# Fitting a nanobody to a helical face of YciF

A helical face rich in alanine offers a binder few handles. On this site of the protein YciF from Verrucomicrobiota, alanines lie among leucine, methionine and phenylalanine, bordered by polar and charged side chains. A binder has to cover that uneven, greasy surface without burying polar groups unpaired. The structures and binding changes described here were all predicted by computation, not observed.

Target sequence: MKLDTLQKLYTEELRDLYNAENQLLKALPKMAKAASSEELKNAFEKHLEQTKGHVERLEQVFEELGETRRVRHAVL

Starting nanobody: EVQLVESGGGLVQAGGSLRLSCAASGSISDANIIGWYRQAPGKQRVVVASILANDSLLYSNSVKGRFTISRDNAKNTVYLQMNSLKPEDTAVYYCWLMDPSTRDYWGQGTQVTVSS

Predicted starting complex, target first:
């Protein structure tokens, strides 16, 4: 497997994770509102906060991947 | 577009068991959040069981220990095993999931009636 093929698979995996986290961002507030117990509501809200953190970290990774490519072109 | 069809509801005596099935018209492997809701007469629709990404299972306190949510991606089916049923579990049960484009889908509902 070539190195550029491995990097492409890695990027696709990150995109899949980002899409999954966006599903949770949209769903978890709705499920929290539909919770019939305070314990369940708090569990959904805890997952929501974790999901927001995951999204922020993924966005930082995407920025770093883009910045790394931009620096390489500028030096040449 | 995904269509969801619930089955397995019916009339059962208190203490009995039922297994609900939710057949999806397409792949559910990309759904990262799946749930079962219920609506009793005159009440709001509430979530009773869910599968989140990373396989976290969350249940309402009223069904915890009695109900089990599961999925079979090969069959595009979601299940709700309901044991030790009580009259308070009488409701229409709805299957729900969200696809990768963040659109949610509901089944038509299946009636569960628990007699005392």
């Amino acid at each position: 497997m070539k190195l550029d093929t491995l990097q492409k698979l890695y990027t696709e995996e990150l995109r899949d994770l980002y899409n999954a986290e966006n599903q949770l961002l949209k769903a978890l507030p709705k499920m929290a509102k539909a919770a019939s117990s305070e314990e369940l509501k708090n569990a959904f809200e805890k997952h929501l906060e974790q999901t927001k953190g995951h999204v922020e970290r993924l966005e930082q990774v995407f920025e770093e991947l883009g910045e790394t490519r931009r620096v390489r072109h500028a030096v040449l | 577009e995904v269509q969801l069809v619930e089955s397995g509801g019916g009339l059962v005596q208190a203490g009995g068991s039922l297994r609900l099935s939710c057949a999806a018209s397409g792949s559910i492997s990309d759904a990262n959040i799946i749930g079962w809701y219920r609506q009793a007469p005159g009440k709001q629709r509430v979530v009773v069981a869910s599968i989140l990404a990373n396989d976290s299972l969350l249940y309402s306190n009223s069904v915890k220990g009695r109900f089990t949510i599961s999925r079979d991606n090969a069959k595009n089916t979601v299940y709700l095993q309901m044991n030790s049923l009580k009259p308070e579990d009488t409701a229409v049960y709805y299957c729900w999931l969200m696809d990768p484009s963040t659109r949610d889908y509901w089944g038509q509902g299946t009636q569960v009636t628990v007699s005392s």

Numbering runs sequentially along each chain, not by an antibody scheme. At the start, the nanobody's CDR1 and CDR3 lay along the target helix bearing Gln23 and Ala27, CDR2 reached the target's Phe44 and His47, and the framework rested on its Ala34 and Ser36. Every edit was to the nanobody, and each trial was built on and compared with the running best.

## Trial 1: N32D/D99T

Asn32 in CDR1 packed against the target's Ala20 and Gln23 and made a backbone hydrogen bond to the latter, while Asp99 in CDR3 only grazed Gln23. The calculation strongly disfavored the pair. No reliable pose emerged, so the cause is uncertain, though a charge at position 32 may have been costly to bury.

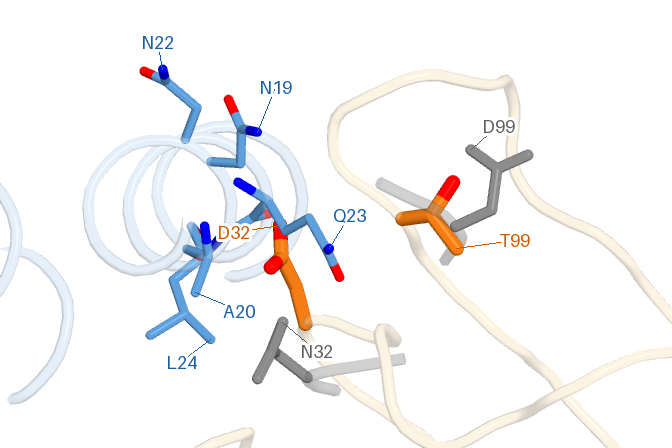
N32D/D99T laid onto the earlier pose near target Ala20 and Gln23, with old side chains gray, new ones orange and target residues blue. Dashes in these pictures mark polar contacts in a single prediction; the discussion ignores those that don't recur across predictions.

## Trial 2: L52W/D99S

Leu52 in CDR2 touched the target's Leu28 and His47, and the marginal Asp99 was again replaced. This variant was also heavily disfavored. It could not be placed with confidence, leaving no contacts to show whether either edit or their combination was responsible.

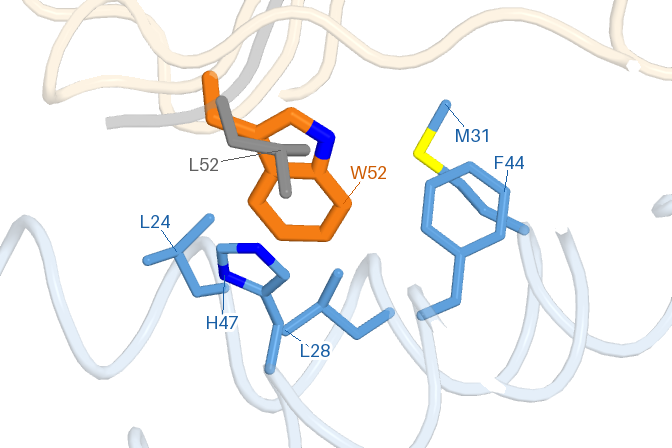
L52W superimposed on the earlier pose, among target Leu28, Phe44 and His47.

## Trial 3: I33T/S56Y

Ile33 in CDR1 sat on the target's Leu24, Ala27 and Met31, and Ser56 in CDR2 scarcely reached its His47. The calculation favored these edits, and the variant became the running best.

Thr33 kept Ala27 and Met31 and added a hydrogen bond to Gln23, while Tyr56 packed on His47. The backbone bond to Gln23 shifted from the binder's Asp30 and Asn32 to its Ala31. Threonine's hydroxyl and tyrosine's longer reach could each have helped.

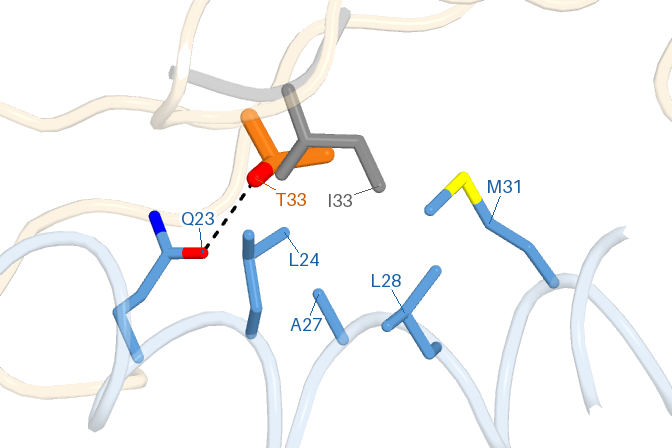
I33T beside target Gln23, Ala27 and Met31.

## Trial 4: A31H/S50I

Ala31 packed on the target's Ala20 and bonded to Gln23 through the backbone. Ser50 in CDR2 lay at the edge of contact with the target's Met31 and Phe44. Enlarging both was sharply disfavored and gave no trustworthy pose. Crowding is possible, but could not be traced to either position.

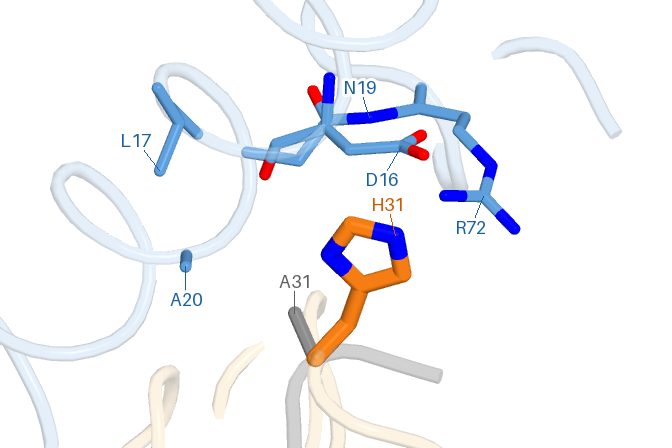
A31H placed on the earlier pose near target Asp16, Asn19 and Ala20.

## Trial 5: Y59F/M98T

Tyr59 in CDR2 just brushed the target's Leu40, whereas Met98 in CDR3 stretched across its Gln23, Lys26, Ala27 and Lys30, with a backbone bond to Gln23. The calculation strongly disfavored the result, and the pose was uncertain. A short, branched threonine probably could not span the same surface, although Y59F may have contributed.

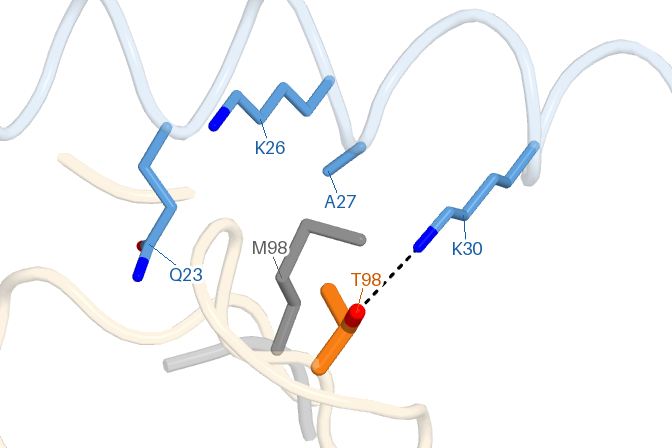
M98T with target Gln23, Lys26, Ala27 and Lys30.

## Trial 6: D99S/P100V

Asp99 and Pro100, neighbors in CDR3, had only glancing contact with the target's Gln23. Their replacement was favored by the calculation and carried forward.

Ser99 now grazed the target's Gln23 and Leu76, and Val100 its Asn19 and Gln23. Such faint contacts do not explain the gain. Removing a charge and a rigid proline may have let the loop settle differently.

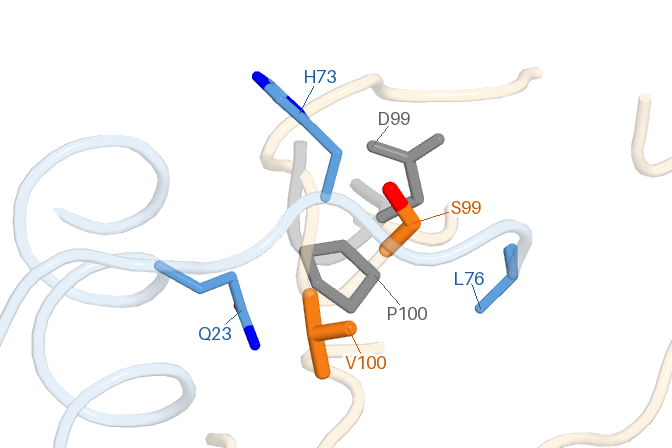
D99S/P100V near target Gln23, His73 and Leu76.

## Trial 7: T33N/M98F

Thr33 hydrogen-bonded to the target's Gln23 and packed on Ala27 and Met31, while Met98 still covered the helix from Gln23 to Lys30. This pairing was disfavored by a wide margin.

Asn33 retained only Ala27, Phe98 lost Gln23, and the binder's Thr102 slipped off Gln23 as well. Polarity alone was apparently insufficient at position 33, and a stiff ring may have followed the helix less well than methionine.

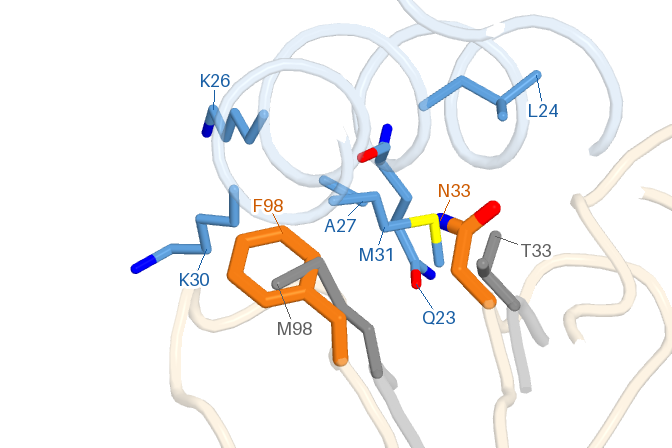
T33N/M98F against target Gln23, Lys26, Ala27 and Lys30.

## Trial 8: T33I/N54D

Thr33, the partner of the target's Gln23, reverted to isoleucine, and Asn54 in CDR2, which had no lasting target contact, became aspartate. The calculation strongly disfavored the combination.

Ile33 packed on the target's Gln23, Leu24 and Ala27 without the hydrogen bond, and Asp54 found no partner. Losing the hydroxyl was the likelier cause, though the added charge was not tested separately.

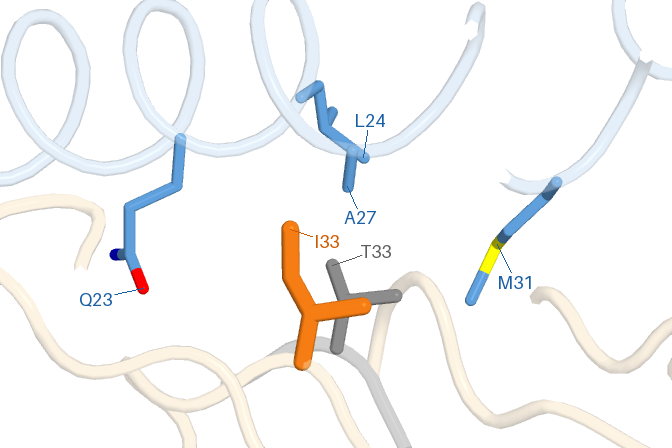
T33I alongside target Gln23, Leu24 and Ala27.

## Trial 9: A31L/L52W

Ala31 made its backbone bond to the target's Gln23, and Leu52 rested on the target's Leu24, Leu28, Met31 and His47. The larger side chains were favored, giving a new running best.

Leu31 kept the backbone bond and reached the target's Asp16. Trp52 held leucine's contacts and added Phe44, plausibly filling the hydrophobic patch between the helices more completely. The binder's Thr33 left Met31 but gained a backbone bond to Gln23, and its Asn54 met Leu24. Since L52W and D99S had been disfavored together in trial 2, their value seemed to depend on the surrounding residues.

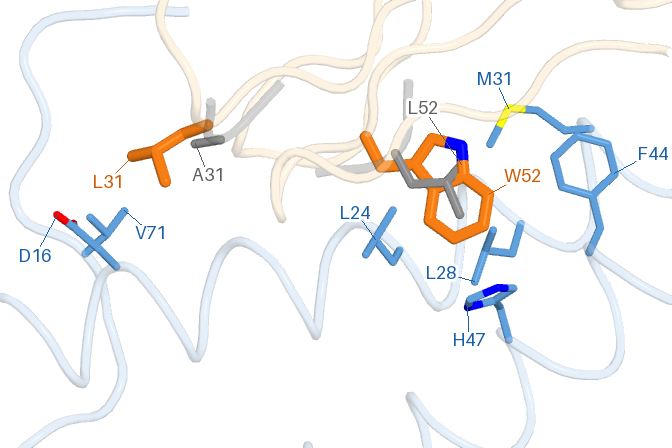
A31L/L52W with target Asp16, Leu24, Leu28, Met31, Phe44 and His47.

## Trial 10: T33I/Y56S

Thr33 now engaged the target's Gln23 through both side chain and backbone, and Tyr56 leaned on its His47. Restoring the starting residues was strongly disfavored by the calculation. No dependable pose remained, so the loss could not be divided between the missing hydroxyl and the missing ring.

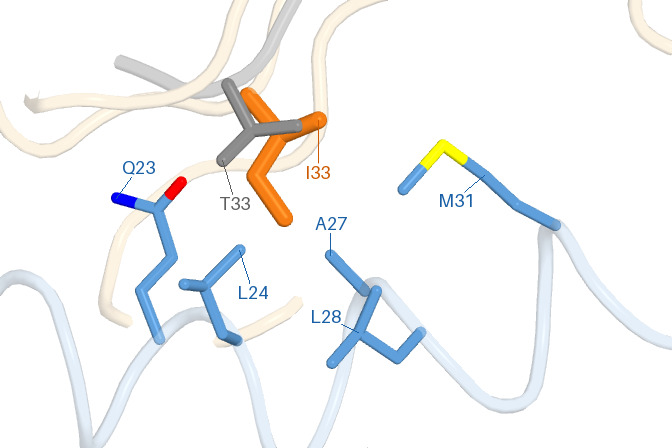
T33I overlaid on the earlier pose by target Gln23, Leu24 and Ala27.

## Trial 11: Y56S/T102L

Tyr56 covered the target's His47, and Thr102 in CDR3 touched its Gln23 and Lys26. The calculation disfavored this variant, though less severely than the previous one.

Ser56 fell out of contact, Leu102 kept threonine's partners, and the binder's Ser99 lost a backbone bond to Gln23. Uncovering His47 probably accounted for part of the cost.

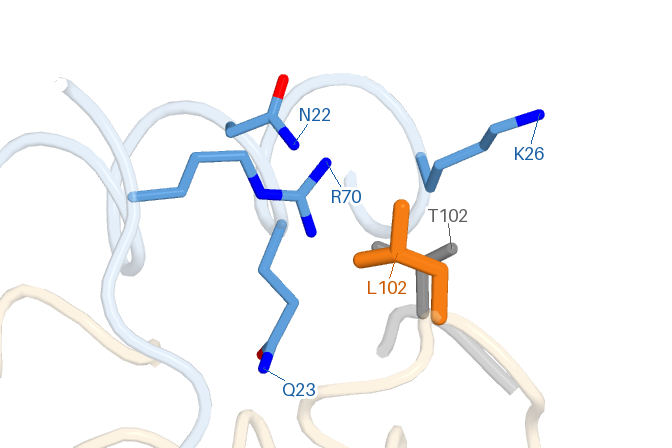
T102L next to target Gln23 and Lys26.

## Trial 12: T33I/T102S

Both threonines contacted the target's Gln23, Thr33 by hydrogen bonding and Thr102 by packing. Replacing them was heavily disfavored.

Ile33 again packed on the target's Gln23, Leu24 and Ala27 with no hydrogen bond, while Ser102 touched only Lys26. Isoleucine had now been disfavored alongside three different edits, which pointed to the hydroxyl of Thr33 without isolating it.

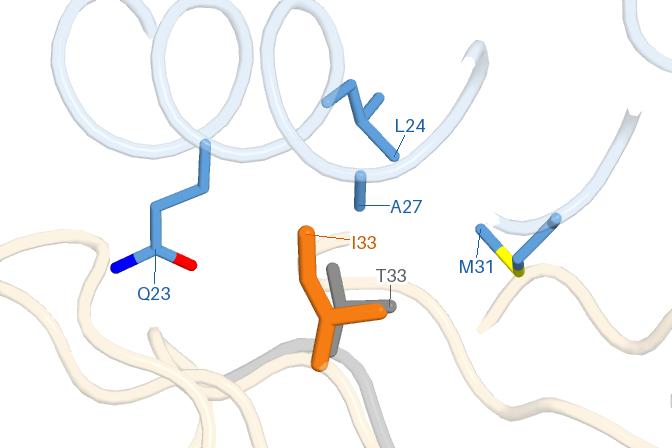
T33I facing target Gln23, Leu24, Ala27 and Met31.

## Trial 13: S50L/A53V

In CDR2, Ser50 skimmed the target's Met31 and Phe44, and Ala53 packed on its Ala20. The calculation strongly disfavored the bulkier pair and produced no credible pose. An alanine-to-alanine contact may have left little room for branching, and position 50 may also have been cramped.

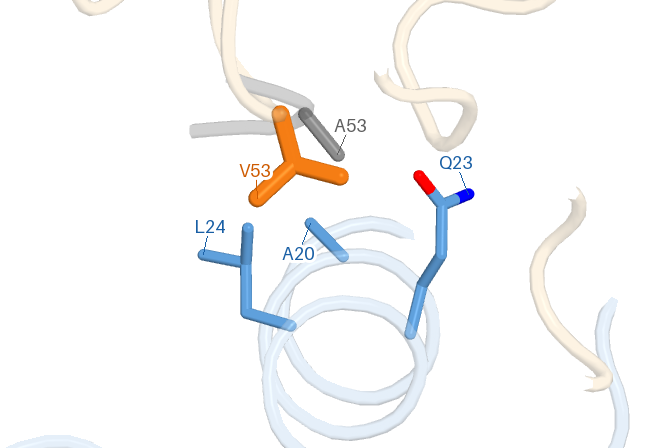
A53V set onto the earlier pose near target Ala20, Gln23 and Leu24.

## Trial 14: I28Y/N32Y

In CDR1, Ile28 lightly touched the target's terminal Leu76, and Asn32 hydrogen-bonded to that residue's backbone. The tyrosines were sharply disfavored, with no settled placement of the binder. A ring at position 32 would be unlikely to reproduce the compact amide's bond, though either edit could have been responsible.

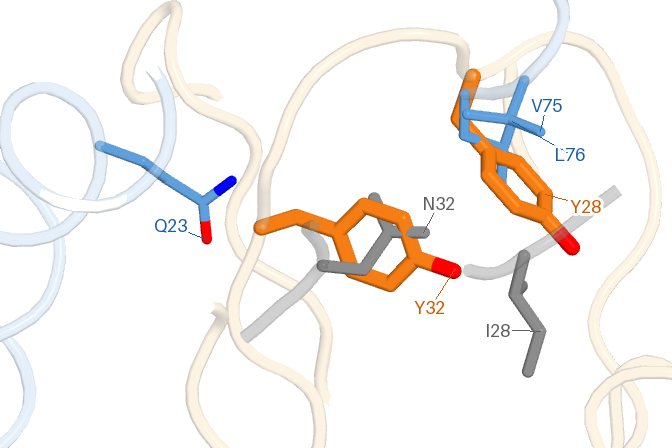
I28Y/N32Y laid over the earlier pose beside target Gln23, Val75 and Leu76.

## Trial 15: T33L/S50G

Thr33 bonded to the target's Gln23 and packed on Ala27, while Ser50 remained barely in touch with its Met31 and Phe44. The calculation again strongly disfavored the edits, and the pose was unreliable. Leucine, like isoleucine, lacks a hydroxyl, and glycine may have loosened the strand leading into CDR2.

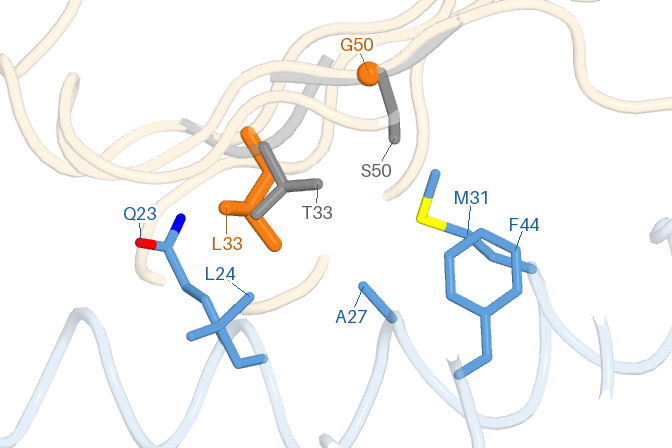
T33L/S50G with target Gln23, Ala27, Met31 and Phe44.

## Trial 16: L97V/M98A

In CDR3, Leu97 packed on the target's Leu76, and Met98 lay over its Gln23, Lys26, Ala27 and Lys30. Shortening both was plainly disfavored.

Val97 lost contact and Ala98 only grazed Ala27. The binder's Thr33, Ser99 and Thr102 all lost interactions with Gln23, although Val100 moved onto it. The longer side chains may therefore have supported their neighbors as well as covering the target.

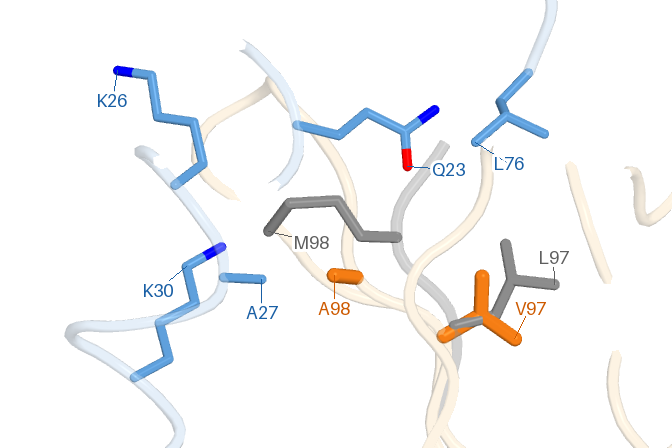
L97V/M98A near target Gln23, Ala27, Lys30 and Leu76.

## Trial 17: S27A/A53V

Ser27 in CDR1 packed on the target's Val75 and paired backbone to backbone with Leu76, and Ala53 sat on the target's Ala20. The calculation disfavored this variant by a large margin and gave no confident structure. Valine at position 53 had accompanied a similar result before, suggesting a tight space, but S27A could not be cleared.

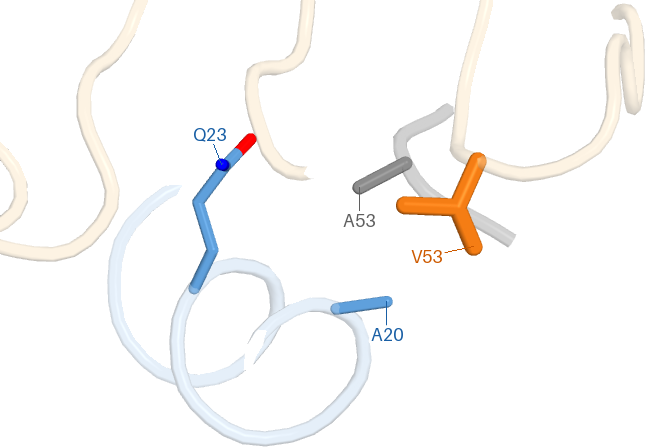
A53V mapped onto the earlier pose by target Ala20 and Gln23.

## The final design

The best design overall came from trial 9 and carried A31L/I33T/L52W/S56Y/D99S/P100V. The calculation strongly favored it over the start, and its interface was predicted with confidence.

Final nanobody: EVQLVESGGGLVQAGGSLRLSCAASGSISDLNTIGWYRQAPGKQRVVVASIWANDYLLYSNSVKGRFTISRDNAKNTVYLQMNSLKPEDTAVYYCWLMSVSTRDYWGQGTQVTVSS

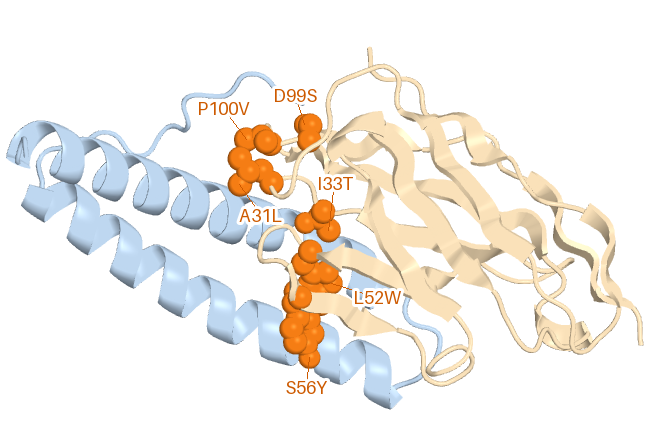
The whole final complex, with the target pale blue, the binder pale orange and side chains that differ from the start as orange spheres.

## What this target wants from a binder

The predictions favored hydrogen bonding around the target's Gln23, with hydrophobic cover on either side. On the binder, that meant threonine at position 33, supported by backbone bonds from positions 31 and 99, and a long, flexible methionine at 98 along the helix. Tryptophan at 52 covered the target's Leu24, Leu28, Met31 and Phe44, and tyrosine at 56 lay against His47. Leu31, Ser99 and Val100 belonged to favored pairs, but none was tested alone.

Other contacts framed this core in the final model. The binder's Trp96 packed on the target's Ala27 and Met31, Val47 paired with the backbone of Ala34, and Asp104 formed a salt bridge with Lys30. Ser27, Asn32, Leu97 and Val100 gathered around the target's Leu76, a chain end that could behave differently if this sequence is part of a longer protein.

The predictions disfavored variants that replaced the binder's Thr33, Met98 or Tyr56, put a charge or ring at 32, enlarged Ala53, or changed Ser50 to something larger or smaller. Because every trial paired edits, these preferences remain inferences, firmest where they recurred, as at position 33.